# Designing a minibinder for a clam fatty acid-binding protein

A phenylalanine in a loop of the target offers its aromatic ring to the binder, at the edge of a site rich in methionine. The target is a fatty acid-binding protein type 2-like from Veneridae, and the binder is an 81-residue minibinder. All structures and effects described here come from computation, and none from experiment.

Target sequence: MANDMKKFQEIFEGEWKWDRDENLVEAMKKMGNPEKEIEMFAGCKPTITFKLEGDYAFMNYEMVPGMGHKCTFKFNEEFDSKDELSGDNPTFHNKETATLTEDGVMVWVTKNQLTGPGKIDTYSEWFVKDGELHTPSSPLDDRSYKCNRIFKKVQK

Starting binder sequence: KKKRYFFFFPRQYFLSLFKQFYRKLLKEAKKGKIDDKSEKLIAAIKKLFNFIDDGDEDVDEEEYNELYDDALEAAIDYLKK

Predicted structure:
């Protein structure tokens, strides 16, 4: 646990700004996402902030400045992620697990807890290569729909 | 008929973002006049969530998708400014 947090801090801590995508629009079209969802999602330039908060890892994923999703977690411990604005009727509710490999890859498994059409579970691998954060993602049950969003570190 | 909705930010996440937009823009509207794109976005989100909140067992999927699509278009236009 403490070793994972130190490695997380060394590799990921800081602010990361979207730079480019690989296969994003093609993958979303193949999966049947509506055209305006693809336009909205692909047109955003998200920012990711990672930091330590006490004994927890923190992530803030801002799709639009000031708006997005935050989570606080420990590695290898499943946690709930919910839309806090909805109270008892969330628009999303996921169980998430993050694992940090010996090679410094942060593996995320996200399991959707809501029922209905369009529900997906996802798998992603987050890693830094050549000073860039890579976040290749796919459906949990079909890794052939892989796409990648790539971020550059914001220098202070 | 069922569509496959495998995407990395499913509709559920966009609904959450719409609530965040709505909350922020309503606060700005209370402080004074806001621009046309902000007003259109507020209206589109309000229509969508009134439909969702009023939902009964006979949810019209086509109307839901149309309202969702309208909110997306309004958000895209808002973000272009």
């Amino acid at each position: 646990m403490a070793n994972d947090m130190k490695k997380f801090q060394e590799i990921f801590e800081g602010e990361w700004k979207w730079d480019r995508d690989e296969n994003l629009v093609e993958a979303m079209k193949k999966m049947g996402n509506p055209e305006k969802e693809i336009e909205m999602f692909a047109g955003c330039k998200p920012t990711i902030t990672f930091k330590l908060e006490g004994d927890y890892a923190f992530m803030n994923y801002e799709m639009v400045p000031g708006m997005g999703h935050k989570c606080t977690f420990k590695f290898n411990e499943e946690f709930d992620s919910k839309d806090e604005l909805s109270g008892d009727n969330p628009t999303f509710h996921n169980k998430e697990t993050a694992t940090l490999t010996e090679d410094g890859v942060m593996v995320w498994v996200t399991k959707n807890q809501l029922t209905g059409p369009g529900k997906i579970d996802t798998y992603s691998e987050w890693f830094v290569k050549d000073g860039e954060l890579h976040t290749p993602s796919s459906p949990l049950d079909d890794r052939s729909y892989k796409c990648n969003r790539i971020f550059k570190k914001v220098q202070k | 008929k069922k569509k496959r909705y495998f995407f990395f930010f499913p509709r559920q996440y966009f609904l959450s973002l719409f609530k965040q937009f709505y909350r922020k823009l309503l606060k700005e509207a209370k402080k004074g006049k806001i621009d046309d794109k902000s007003e259109k976005l507020i209206a589109a989100i309000k229509k969508l969530f009134n439909f969702i909140d009023d939902g009964d067992e006979d949810v019209d999927e086509e109307e839901y998708n149309e309202l969702y699509d309208d909110a997306l278009e309004a958000a895209i236009d808002y973000l272009k400014k």

That phenylalanine is the target's Phe92. The binder's helix 1 runs past it and across the target's Met63, Val64 and Met67, while helix 3 meets a target helix bearing Lys36, Glu37 and Met40. Each candidate carries substitutions in the binder and is compared with the baseline, the best design so far.

## Helix 1 and its surroundings

The first candidate changes Arg4 to His, Lys19 to Arg and Leu72 to Val, and predicted binding is weaker. Arg19 keeps the hydrogen bond to the target's Ser86 and adds a salt bridge to Asp83, but leaves Thr91. The shorter Val72 no longer reaches the target's Glu37, and the binder's Tyr68 loses its hydrogen bond to that residue. These losses may outweigh the new charge pair.

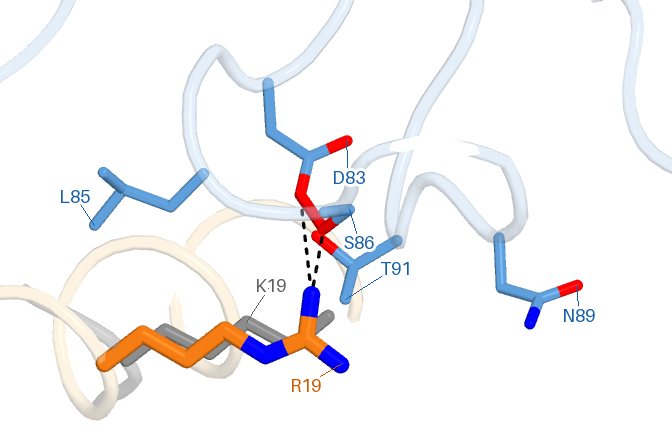
Lys19 to Arg near the target's Asp83, Leu85 and Ser86, with the old side chain gray, the new one orange and target residues blue. These views use one predicted model apiece and draw its polar contacts as dashes; the discussion ignores those that don't recur across predictions.

Lys19 to Asn with Phe21 to Tyr gives a predicted loss. Asn19 hydrogen-bonds to the backbone of the target's Glu84 but gives up Ser86 and Thr91. Tyr21 covers the target's Val64 and Met67 as phenylalanine does, though its hydroxyl may suit that nonpolar surface poorly.

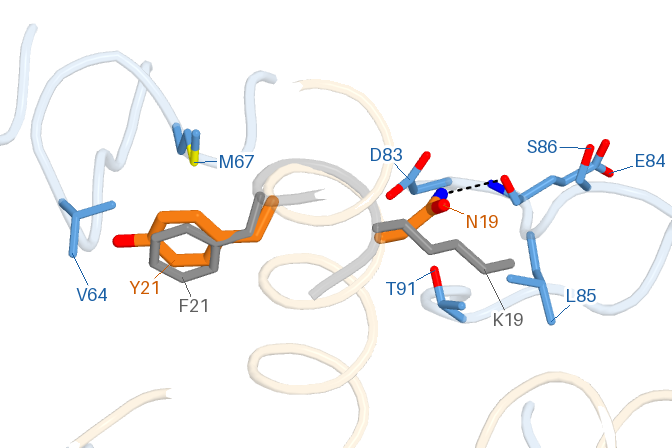
Lys19 to Asn and Phe21 to Tyr, with the target's Val64, Met67, Glu84 and Leu85.

With Phe9 to Met and Glu57 to Asp, predicted binding is essentially unchanged. Phe9 rests against the target's Phe41 and Met63, whereas methionine finds no lasting partner, and position 57 has none in either form. The ring's contacts appear dispensable here. The starting design remains the baseline.

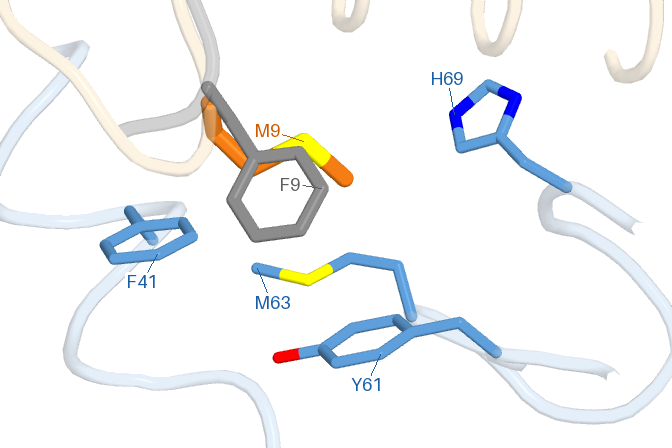
Phe9 to Met beside the target's Phe41, Tyr61 and Met63.

Leu17 to Met, Lys19 to Ile and Glu73 to Arg together weaken predicted binding. The binder resettles, with Met17 trading the target's Met63 and Met67 for Met40 and Val64. Ile19 touches the target's Phe92 but cannot hydrogen-bond to Ser86. Arg73 replaces a salt bridge to the target's Lys36 with a pairing of positive charges, a plausible cost.

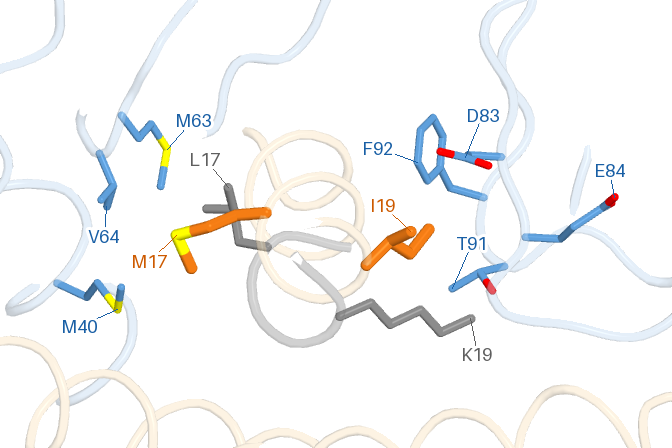
Lys19 to Ile and Leu17 to Met, with the target's Met40, Val64, Thr91 and Phe92.

Combining Ser16 to Tyr, Leu17 to Ser and Lys19 to Ser brings a large predicted loss. In a shifted pose, the bulky Tyr16 lies against the target's His69, Asp83 and Phe92. Ser17 bonds to the backbone of the target's Met67 but leaves Met63, and Ser19 bonds to Asp83 but leaves Leu85. The new hydrogen bonds probably cannot repay the lost nonpolar contact.

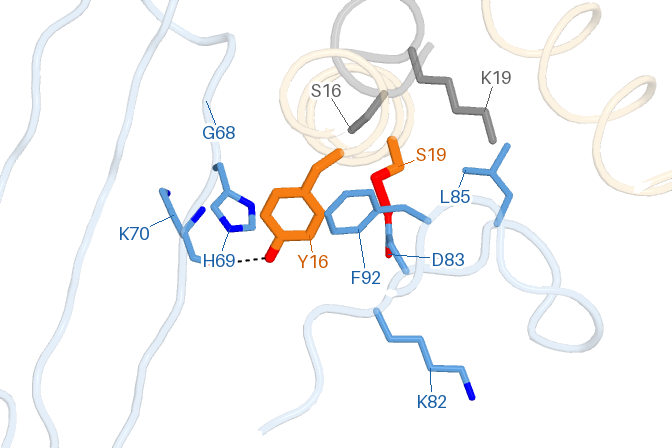
Ser16 to Tyr and Lys19 to Ser among the target's His69, Asp83, Leu85 and Phe92.

After Arg11 to Glu, Leu17 to Val and Tyr68 to Asp, predicted binding is far weaker. The complex cannot be modelled reliably, so the new contacts are unknown. Both new acids replace residues near the target's Glu37, which suggests repulsion, and valine has less reach than leucine toward the target's methionines.

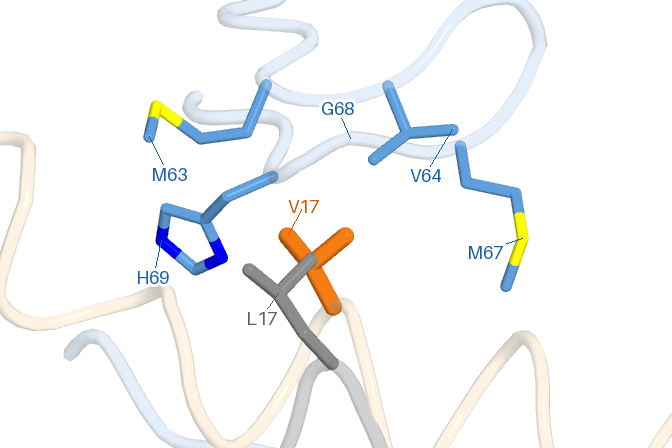
Leu17 to Val, with the target's Met63, Val64 and Met67.

## The N-terminal loop and the helices beside it

Arg4 to His, Gln12 to Gly and Tyr64 to Phe yield a predicted gain. Arg4 only grazes the target, whereas His4 forms a backbone-to-backbone hydrogen bond with its Met31. Gly12 keeps the backbone bond to the target's Thr91 while shedding glutamine's contacts with Phe92, Asn112 and Leu114. Position 64 has no stable contact before or after.

The contacts do not fully explain the gain, and His4 also appears in the first candidate, so no one substitution earns the credit. All three enter the baseline.

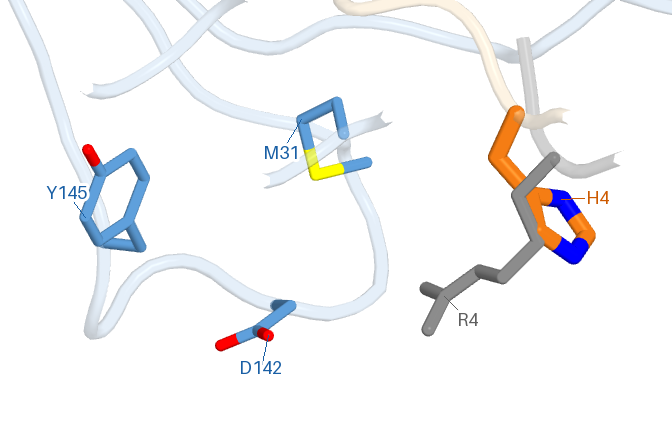
Arg4 to His near the target's Met31, Asp142 and Tyr145.

The next candidate takes Lys3 to Arg, Phe21 to Arg and Glu61 to Asp, and its predicted binding is weaker. Positions 3 and 61 lose only glancing contacts. Arg21 still touches the target's Met67 but leaves Val64, and a charge probably fits this greasy patch badly. The binder's Phe9 also comes away from the target's Phe41, Tyr61 and Met63.

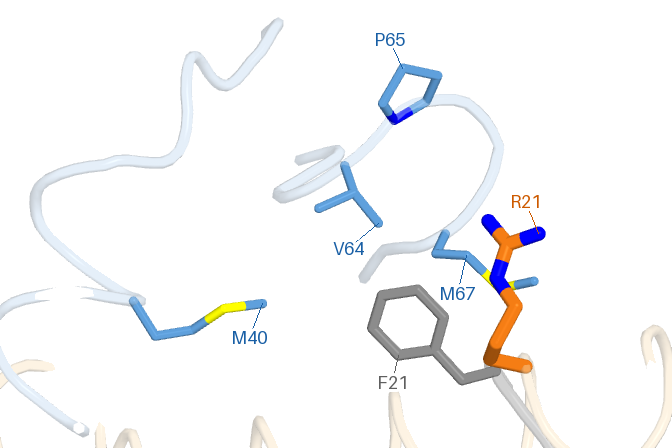
Phe21 to Arg beside the target's Val64, Pro65 and Met67.

A predicted loss follows Lys3 to Pro with Tyr68 to Ser. Pro3 gives up lysine's faint touch on the target. Tyr68 both leans on the target's Glu37 and hydrogen-bonds to it, while serine does neither. Serine keeps a hydroxyl, so the likely problem is reach.

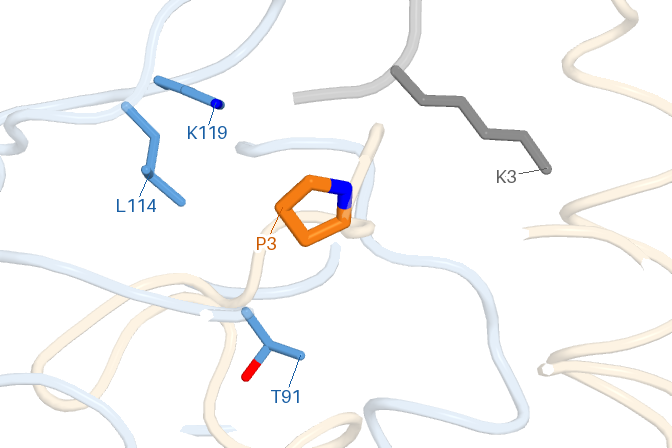
Lys3 to Pro, with the old binder laid onto the new pose and the target's Thr91, Leu114 and Lys119 drawn.

Lys3 to Arg, Arg23 to Trp and Tyr68 to Ala make predicted binding much weaker. Arg3 again has no stable partner, and Ala68 cannot engage the target's Glu37. Despite its size, Trp23 merely brushes the target's Leu85, against which arginine lies. The result is consistent with a need for Tyr68, though it does not isolate that position.

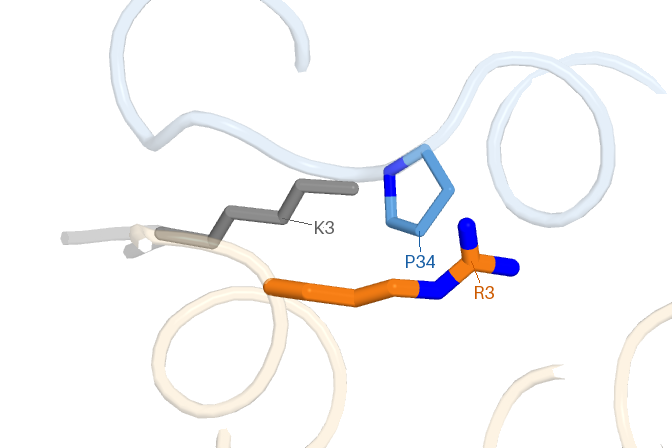
Lys3 to Arg near the target's Pro34, with the old binder laid onto the new pose.

With Phe8 to Ser and Phe21 to Met, predicted binding is stronger. Phe8 contacts the target's Leu24, Phe41, Ser137 and Cys147, whereas Ser8 only skims Gly118. Met21 keeps the target's Val64 and Met67 covered with a flexible nonpolar chain.

The binder also repositions, bringing its Pro10 against the target's Glu37 and its Arg11 into a salt bridge with the same residue. This new seating may repay the lost ring, though either substitution could cause it. Both join the baseline.

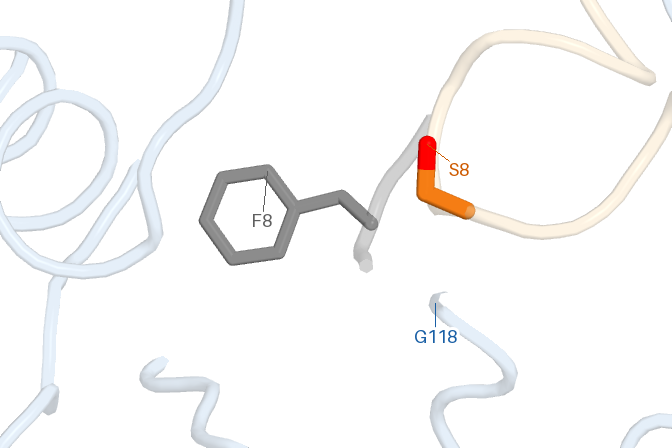
Phe8 to Ser near the target's Gly118, with the old binder laid onto the new pose.

## The Phe92 face and the methionine patch

Tyr13 to Met, Ser16 to Asp and Gln20 to Asp produce a large predicted loss. Met13 leaves the target's Phe92 and Asn94 for Phe41, Tyr61 and Met63. Ser16 hydrogen-bonds to the target's Asp83 in the baseline, so Asp16 sets acid beside acid, although it gains a salt bridge to Lys82. The shorter Asp20 loses the target's Leu85. As the binder moves, its Arg11 salt bridge and Gly12 backbone bond also disappear.

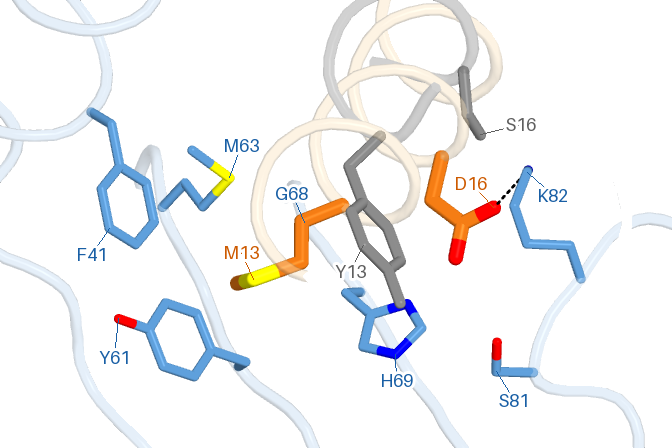
Ser16 to Asp and Tyr13 to Met among the target's Phe41, Met63, His69 and Lys82.

Predicted binding is far weaker with Phe7 to Leu, Met21 to Asn and Glu73 to Ala. No trustworthy arrangement emerges, leaving only the old contacts to reason from. In the baseline, Phe7 pairs its backbone with that of the target's Lys119, Met21 covers Val64 and Met67, and Glu73 touches Lys36. Any of these could be disrupted.

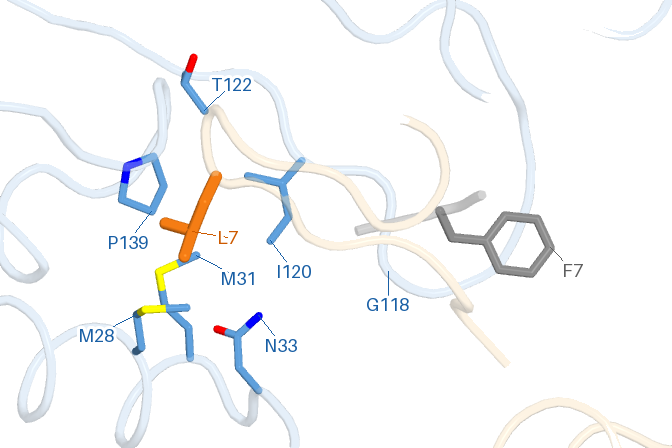
Phe7 to Leu, with the variant laid onto the earlier design's pose near the target's Met31, Gly118 and Ile120.

Phe6 to Val, Tyr13 to Arg and Leu72 to Gln give a predicted loss. Val6 gains a contact with the target's Thr91. Arg13 stays against the target's His69 and Phe92 but exchanges the Asn94 hydrogen bond for a salt bridge to Glu96, while the binder's Ser16 loses the target's Asp83. Gln72 bonds to the backbone of the target's Glu37, yet its amide is probably a poorer neighbor for Met40 than leucine.

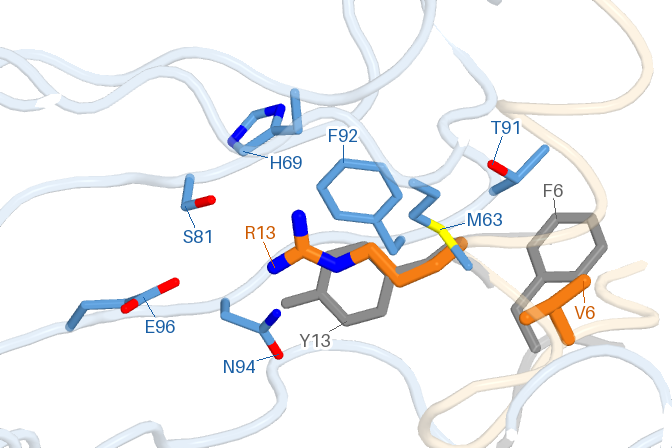
Tyr13 to Arg and Phe6 to Val, with the target's His69, Thr91, Phe92, Asn94 and Glu96.

Phe7 to Leu, Gln20 to Asn and Met21 to Gln lead to a large predicted loss. In an altered pose, Leu7 touches the target's Leu114 and lacks the backbone bond to Lys119. Asn20 loses the target's Met67 and the Gly68 backbone, and Gln21 loses Val64. Shortening position 20 and making position 21 polar likely loosen the same patch.

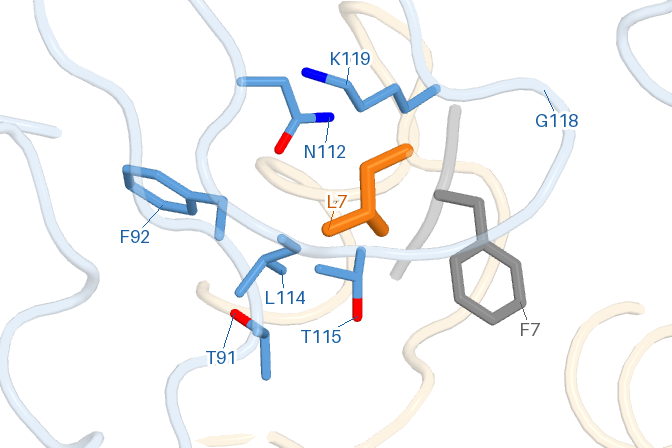
Phe7 to Leu near the target's Leu114, Gly118 and Lys119.

For Arg11 to Asn with Tyr13 to Gln, predicted binding is weaker. Asn11 cannot form the salt bridge to the target's Glu37. Gln13 retains the target's Phe92 but loses His69 and Asn94, and the binder slips out of its Gly12 backbone bond. Tyrosine's ring and hydroxyl together seem hard to replace.

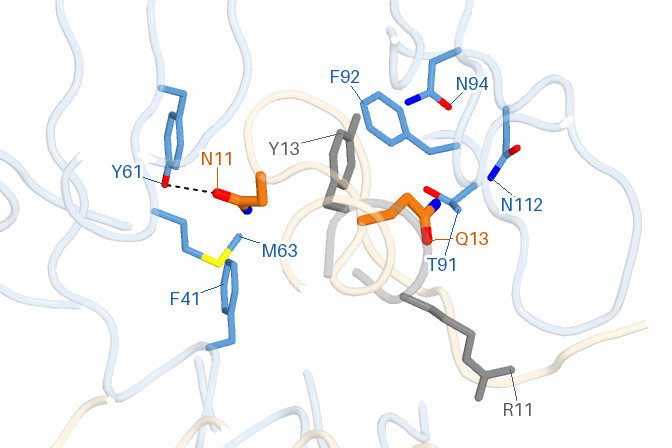
Tyr13 to Gln and Arg11 to Asn, with the target's Tyr61, Met63, Phe92 and Asn94.

## The whole interface

The best design carries Arg4 to His, Phe8 to Ser, Gln12 to Gly, Phe21 to Met and Tyr64 to Phe. Its predicted binding is far stronger than that of the start, and its interface is modelled with confidence.

Final binder sequence: KKKHYFFSFPRGYFLSLFKQMYRKLLKEAKKGKIDDKSEKLIAAIKKLFNFIDDGDEDVDEEEFNELYDDALEAAIDYLKK

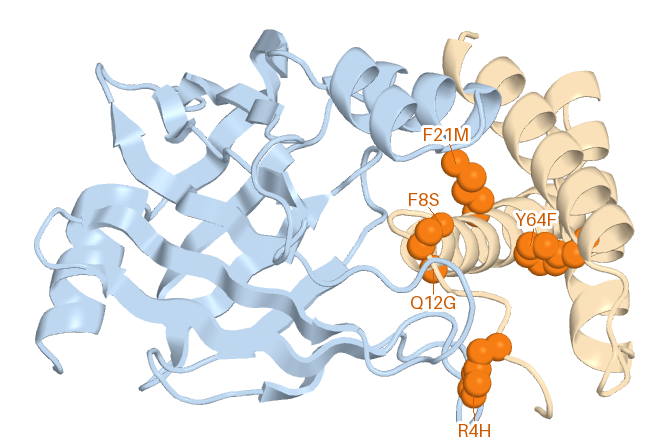
The final complex, with the target pale blue, the binder pale orange and side chains that differ from the start as orange spheres.

Because substitutions come in groups, the preferences at single positions are inferences. Around the target's Phe92, the predictions favor an aromatic hydrogen-bonding Tyr13 and a small, uncharged Ser16, while position 12 needs no side chain. Over the target's Met63, Val64 and Met67, they favor nonpolar Leu17 and Met21. The long polar Gln20 reaches the target's Gly68 backbone, and Lys19 spans Leu85 and Ser86.

At the target's Glu37, the predictions favor a positive Arg11 and the long hydrogen-bond donor Tyr68. The binder's nonpolar Phe14, Leu72 and Ile76 cover the target's Met40, and its Phe7 supplies a backbone bond to Lys119. The predictions disfavor like charges near the target's Lys36 or Asp83 and probably Glu37, polar residues over the methionine patch, and shorter side chains at binder positions 20, 68 and 72.